The target is the N-terminal domain of a bacterial AbiEi antitoxin, a transcriptional regulator: MNFTASSILPENLGLISYEEKNYSVNISAPERAFLECLHLAPEKLDLVECYQVMEALTTLRPKLLQSLLEQCGSIKVTRLFLYMADKAGHDWYKHLDQSKFDIGKGSRTITQGGVYVPEFQIIVPVELVTL

The starting design is an 86-residue helical minibinder: LRLFARRGDRYRWLLEAFEEFREEGVPDPEEFRRAFVEALREYVEEARREGMSDEEIEEDVILLSADFAALFESYLRLRAELARRA

Predicted structure:
């Protein structure tokens, strides 16, 4: 039983396995779980709530993040992650080699009617920007 | 933990587990994570019985897993602080 989403991330990276007498289950490690969360935004999940989770994630593992982001199939998720990580200012962010990530070209409208963030070329809600 | 509070009663068991750990001492990290896995499994089984679609269940699981990651971070920080004081 897998409690994970695999449409944008490698199938077997960033999982934690549990085996019990009557069942076995995989769950996402924090790094993967957060990226999967961003995949649902903004349509299914509020970006401010995503950022509040990001603020709490002070001990993410940079090597795992690097591998996940290098293989991430979503430009939206990659840009949102980098924007939120930079905004939160966590120590692990400094260890990421961003030259290896696919950030695509051009601006991406994440939220209609939002504010443009030039460094990451995304348009996001004003509520997120003013935090 | 404001995220758990804003999600109302369906995340109540995560909040209760966190409060118990604060009151009764700091449990082993593996035991804490295992309790989440069990709670998540029970949630999914109940959601299926209530007729939720696989897509809706997957979305809830993603959100619960992200919320748990933040909660677990606070728990690990507490353990590290207690270890430094010992």
């Amino acid at each position: 039983m897998n409690f994970t989403a695999s449409s944008i991330l490698p199938e077997n990276l960033g999982l934690i396995s549990y085996e019990e007498k009557n069942y076995s289950v995989n769950i996402s490690a924090p790094e993967r779980a957060f990226l999967e969360c961003l995949h649902l935004a903004p349509e299914k999940l509020d970006l401010v709530e995503c950022y509040q989770v990001m603020e709490a994630l002070t001990t993410l593992r940079p090597k795992l993040l690097q591998s996940l982001l290098e293989q991430c199939g979503s430009i939206k998720v990659t840009r949102l992650f980098l924007y939120m990580a930079d905004k939160a200012g966590h120590d692990w962010y400094k260890h990421l080699d961003q030259s290896k990530f696919d950030i695509g070209k051009g601006s991406r409208t994440i939220t209609q009617g939002g504010v443009y963030v030039p460094e990451f070329q995304i348009i996001v809600p004003v509520e997120l920007v003013t935090l | 933990l404001r995220l758990f509070a804003r999600r109302g009663d369906r995340y109540r068991w995560l909040l209760e587990a966190f409060e118990e750990f604060r009151e009764e001492g700091v449990p082993d990290p593996e035991e804490f994570r295992r309790a989440f896995v069990e709670a998540l499994r029970e949630y999914v089984e109940e959601a299926r019985r209530e007729g939720m679609s696989d897509e809706e269940i997957e979305e809830d699981v993603i959100l619960l897993s992200a919320d748990f990651a933040a909660l677990f971070e606070s728990y690990l920080r507490l353990r590290a602080e207690l270890a430094r004081r010992a």

The site combines a strand surface, carrying the target's I16, Y18, V25 and I27, with a helical face running from P30 through C37 and L40 to V53. Around these lie the target's N-terminal F3, Y23, K44 and a loop from L57 to T59. At the start, binder helix 3 covers the strands, helix 4 follows the helical face out to that loop, and helix 1 reaches the target's E49 and Q52. All structures and effects described here come from prediction, and none has been confirmed by experiment.

Round 1 makes R41L in helix 3, and predicted binding is weaker. The arginine lies against the target's F3 and Y23, whereas leucine reaches only Y23, and the binder's V37 also loses the target's I27. The shorter, branched side chain apparently covers this aromatic edge less well. The starting sequence remains the working design.

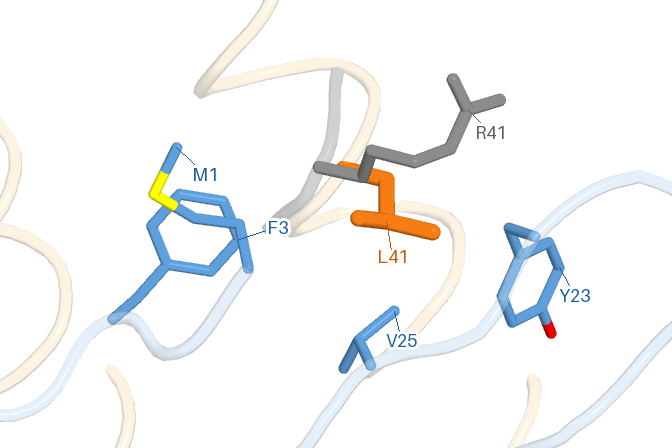
R41L beside the target's M1, F3, Y23 and V25, with the old side chain in gray, the new one in orange and target residues in blue. Here and below, any dashes link polar atoms that lie close in one sampled model; some don't hold up in repeat predictions, and the text doesn't count them.

Round 2 combines E30W and L40W in helix 3, and computed binding goes down sharply. The binder's E30 had rested on the target's Y18, and the binder's L40 on the target's F3. With both tryptophans present, the model cannot place the binder reliably. Crowding by the large rings is plausible, though either could be responsible.

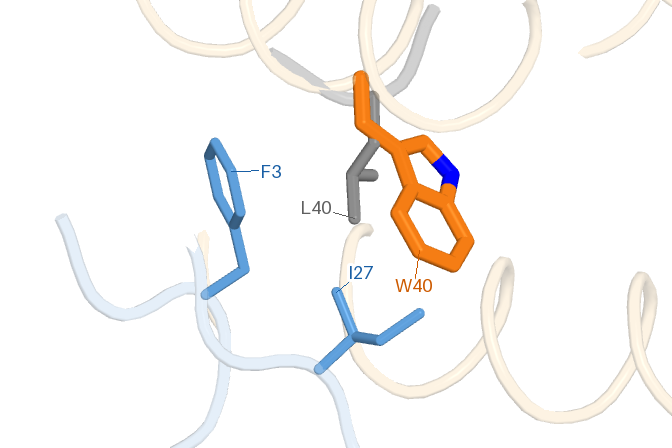
The binder's L40W with the target's F3 and I27.

In round 3, R6E with A70L scores far below the working design, again without a dependable pose. In helix 1, R6 had hydrogen bonded to the target's Q52, and glutamate reverses its charge near the target's acidic E49. In helix 4, A70 had only grazed the target's V53, A56 and L57, where leucine may not fit. The two effects cannot be separated here.

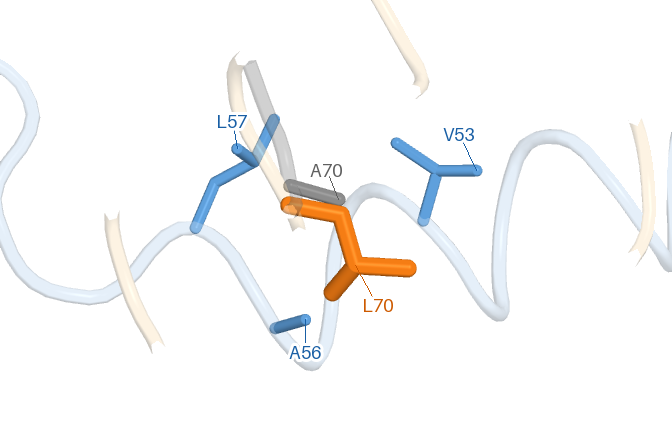
A70L with the target's V53, A56 and L57.

A69I, in round 4, is computed to be strongly unfavorable. This helix 4 alanine sits against the target's P30, and with isoleucine there is no trustworthy complex to inspect. The likely explanation is that the helix approaches the proline too closely to accept a bulky, beta-branched residue.

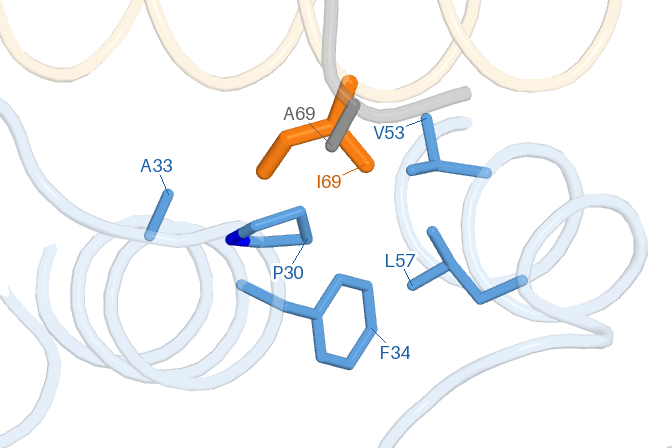
A69I among the target's P30, A33, F34, V53 and L57.

Round 5 tries R7N in helix 1, and predicted binding is essentially unchanged. Arginine forms a salt bridge with the target's E49, while asparagine makes no lasting contact. The bridge seems to contribute little here, as is common for ion pairs that compete with water. The working design keeps R7.

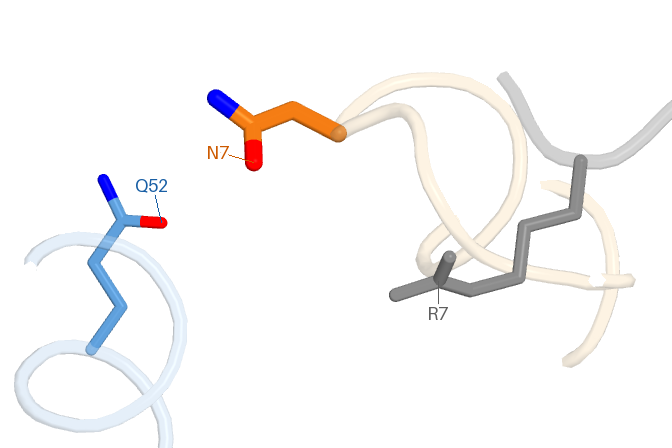
R7N near the target's Q52, with the old binder superimposed on the new pose.

Round 6 pairs V37A in helix 3 with E58R in helix 4, and the result is expected to be a stronger binder. Alanine keeps valine's contacts with the target's Y18 and I27 but gives up V25. Residue 58 only brushes the target's N-terminal segment, before and after. Elsewhere, the binder's F36 now meets the target's I27, R48 meets M1 and L63 meets L40, while the binder's L40 and R41 leave the target's F3. A smaller residue 37 may let the helix settle differently on the strands, but neither mutation is tested alone. Both enter the working design.

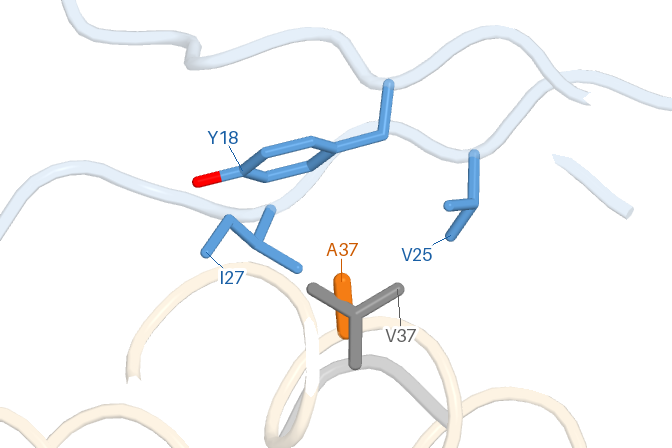
V37A against the target's Y18, V25 and I27.

With R41H in round 7, computed binding holds about level. In the working design R41 now rests on the target's Y23 without reaching F3, and histidine preserves that contact. An imidazole against the tyrosine ring appears to serve as well as arginine, and the mutation is not kept.

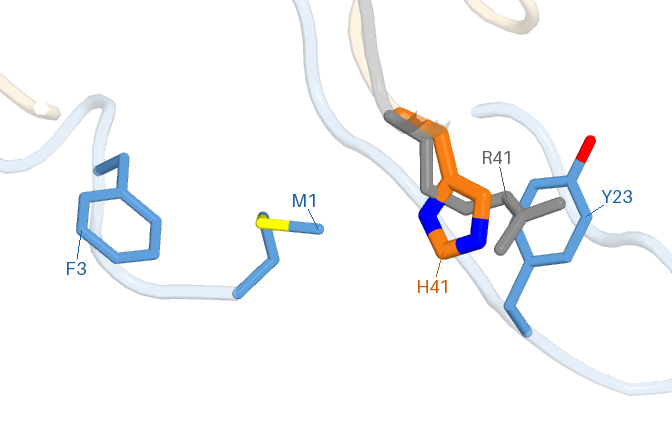
R41H with the target's M1, F3 and Y23.

Round 8 introduces R33A and E73D, and predicted binding is much weaker. In helix 3, R33 spans the target's I16, Y18 and I27; alanine retains only Y18, and the binder's E30 loses its hydrogen bond and packing with that tyrosine. In helix 4, aspartate still hydrogen bonds to the target's T58 and T59, though it no longer touches A56. The contacts point more toward the loss of R33, but the shorter acid could also contribute.

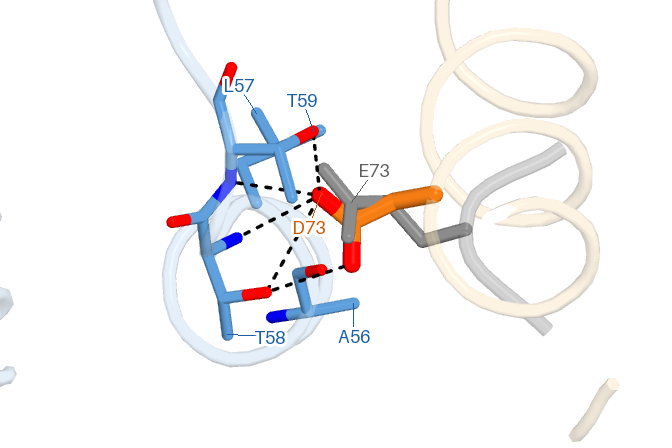
E73D with the target's A56, L57, T58 and T59.

A70N alone, in round 9, scores far below the working design. Alanine lightly touches the target's A56 and L57, while asparagine presses on V53. Along the same helix, the binder's A66 loses the target's C37 and L63 loses the target's L40. A larger, polar group on this nonpolar patch probably disturbs the seating of helix 4, which would also fit a size problem for leucine in round 3.

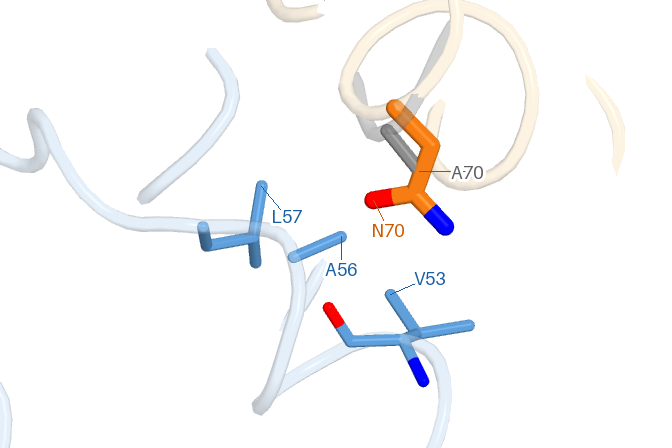
A70N with the target's V53, A56 and L57.

Round 10 makes E73V, and computed binding goes down steeply, leaving the pose uncertain. The glutamate lies along the target's A56, L57 and T59 and hydrogen bonds to both threonines, T58 and T59, including the backbone of T59. Valine's side chain can make none of these bonds, which suggests that they anchor this end of helix 4.

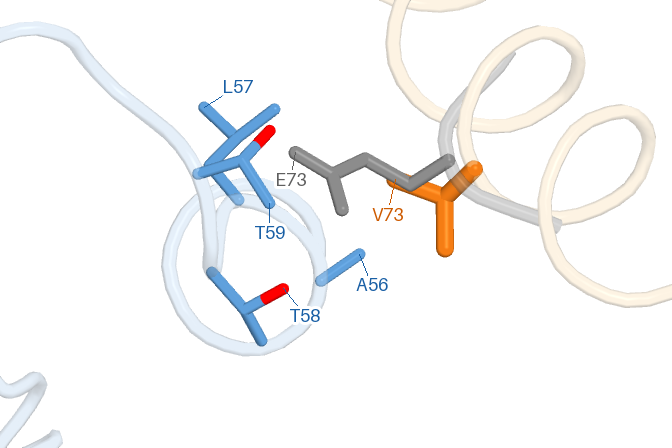
E73V with the target's A56, L57, T58 and T59, the variant superimposed on the earlier design's pose.

In round 11, A17L is computed to be favorable. Neither alanine nor leucine at this helix 2 position makes steady contact with the target. The binder's R7 gains packing with the target's E49 and a hydrogen bond to Q52, while R48 loses M1. Leucine might improve packing within the binder, but the contacts do not establish a cause. A17L joins the working design.

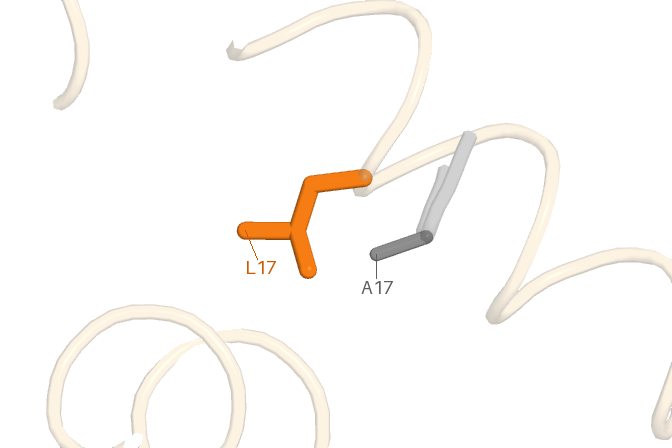
A17L, with no target residue close enough to be drawn.

Round 12 brings R41H together with S65Q, and predicted binding is stronger. Histidine keeps the target's Y23 and gives up a contact that arginine now makes with V25. In helix 4, serine had barely reached the target's A33, whereas glutamine extends to S28, resting against it and hydrogen bonding to its side chain and backbone. The binder also gains contacts from R48 to the target's F3 and from D54 to M1, and its R7 bridges to E49 again. Since R41H alone was neutral in round 7, albeit before A17L, the glutamine is the likelier source of the gain. Both mutations are carried forward.

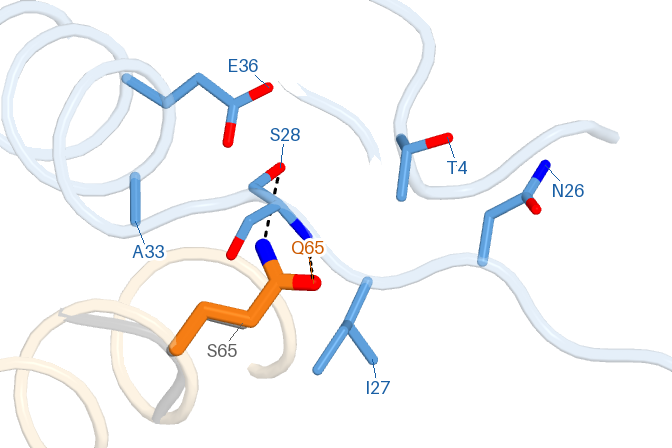
S65Q with the target's T4, N26, I27, S28, A33 and E36.

The R33K variant of round 13 is expected to be a weaker binder. Lysine keeps the charge but only skims the target's Y18 and I27 and misses I16. As in round 8, the binder's E30 comes away from Y18. Charge alone is evidently insufficient, and arginine's broad, flat guanidinium probably both covers the strands and helps position E30.

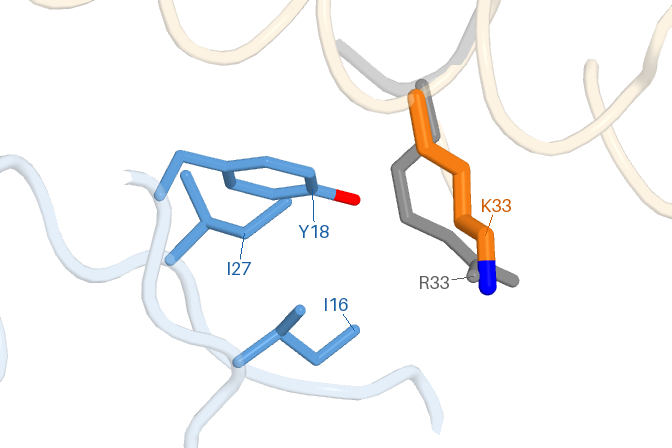
R33K with the target's I16, Y18 and I27.

Round 14 tests A37L, and computed binding goes down a long way. Leucine touches the same target residues as alanine, Y18 and I27, but the binder's E30 loses its hold on Y18 and R7 loses its salt bridge to the target's E49. The added bulk seems to displace neighboring contacts, in keeping with the gain when valine gave way to alanine alongside E58R.

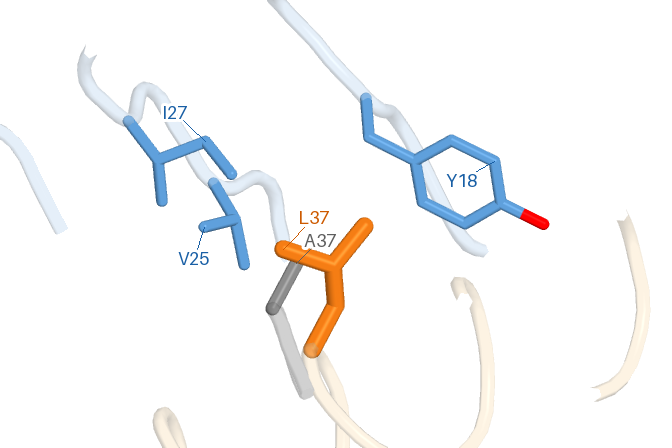
A37L against the target's Y18, V25 and I27.

H41S, in round 15, scores below the working design. Serine touches the target's V25 but loses histidine's contact with Y23. Leucine kept Y23 in round 1 and still fell short, so contact alone is probably not enough. The position seems to prefer the flat, polar groups of histidine or arginine.

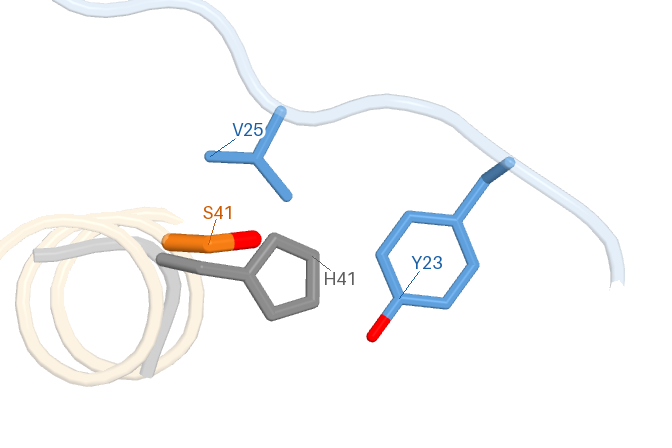
H41S with the target's Y23 and V25.

Round 16 combines L40Q in helix 3 with I57L in helix 4, and the pair is computed to be very unfavorable. The binder's L40 only grazes the target's I27, and glutamine does no more than graze V25, N26 and I27. Residue 57 lies against the target's F3 in both forms. The binder's D54 loses F3, and E73 loses its bond to the target's T59 backbone. These modest changes do not readily explain so large a drop; disturbed packing within the binder is possible, from either mutation.

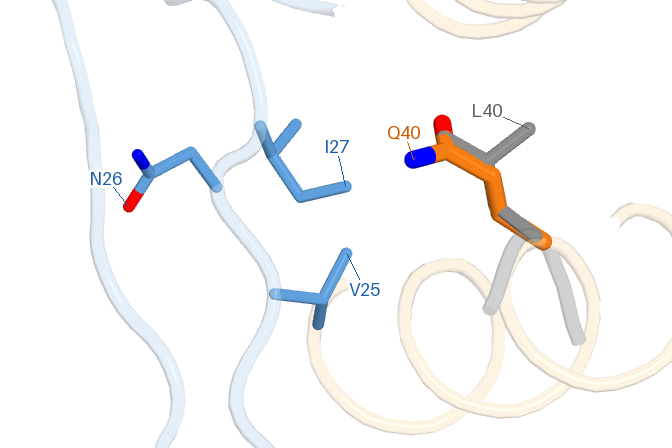
The binder's L40Q with the target's V25, N26 and I27.

For L63I in round 17, predicted binding is weaker. This helix 4 leucine touches the target's L40 and L45, and isoleucine keeps only L40. Moving the branch closer to the backbone appears to cost the reach needed to cover both.

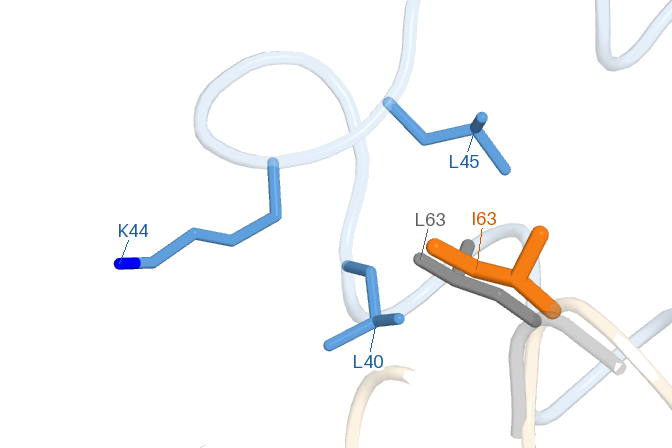
L63I with the target's L40, K44 and L45.

Round 18 makes E24A and E59D, and the variant scores about level with the working design. Residue 24, in helix 2, has no stable target contact in either form. In helix 4, aspartate reproduces glutamate's packing on the target's L40 and K44 and its salt bridge to K44, which the binder's E55 now also engages. The flexible lysine presumably accommodates either acid. Neither mutation is kept.

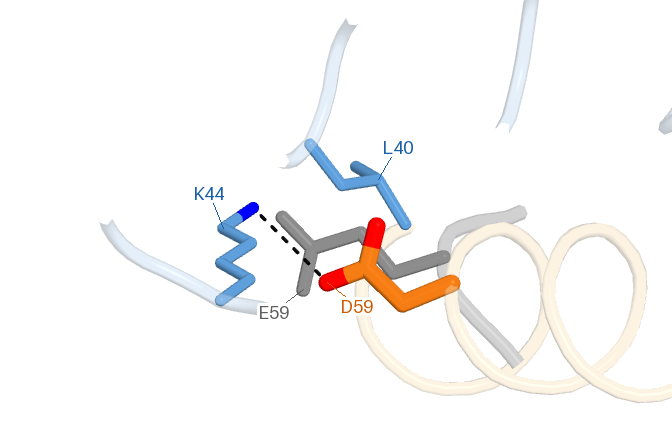
E59D with the target's L40 and K44.

The best design overall is the one from round 12, carrying A17L, V37A, R41H, E58R and S65Q. Its predicted binding is much stronger than the start's, and its interface is modelled with confidence: LRLFARRGDRYRWLLELFEEFREEGVPDPEEFRRAFAEALHEYVEEARREGMSDEEIREDVILLQADFAALFESYLRLRAELARRA

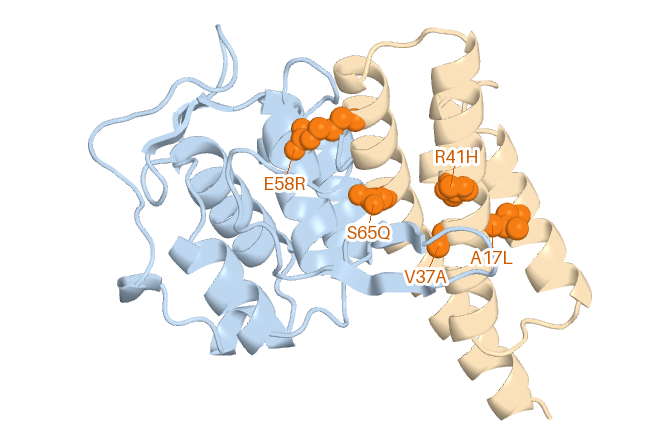
The whole final complex, with the target in pale blue, the binder in pale orange and the side chains that differ from the start as orange spheres.

The predictions favor a binder that fits helices 3 and 4 closely to this target. On helix 3, they favor arginine at 33 across the target's I16, Y18 and I27, with the binder's E30 bonded to Y18, a small alanine at 37, and histidine or arginine at 41 against the target's Y23. On helix 4, they favor an acid at 59 for the target's K44, leucine at 63 for its L40 and L45, probably glutamine at 65 for its S28, and glutamate at 73 for its T58 and T59. Alanines at 69 and 70 suit the close approach to the target's P30 and V53. Away from the interface, leucine is preferred to alanine at 17, while the salt bridge from the binder's R7 looks dispensable, at least in the starting design.

The changes to avoid, by these predictions, are added bulk at binder positions 37, 69 and 70, removal of the hydrogen-bonding group at 73, and even the conservative swaps R33K and L63I. The binder's L40 is best left alone too, although it was only ever mutated as part of a pair.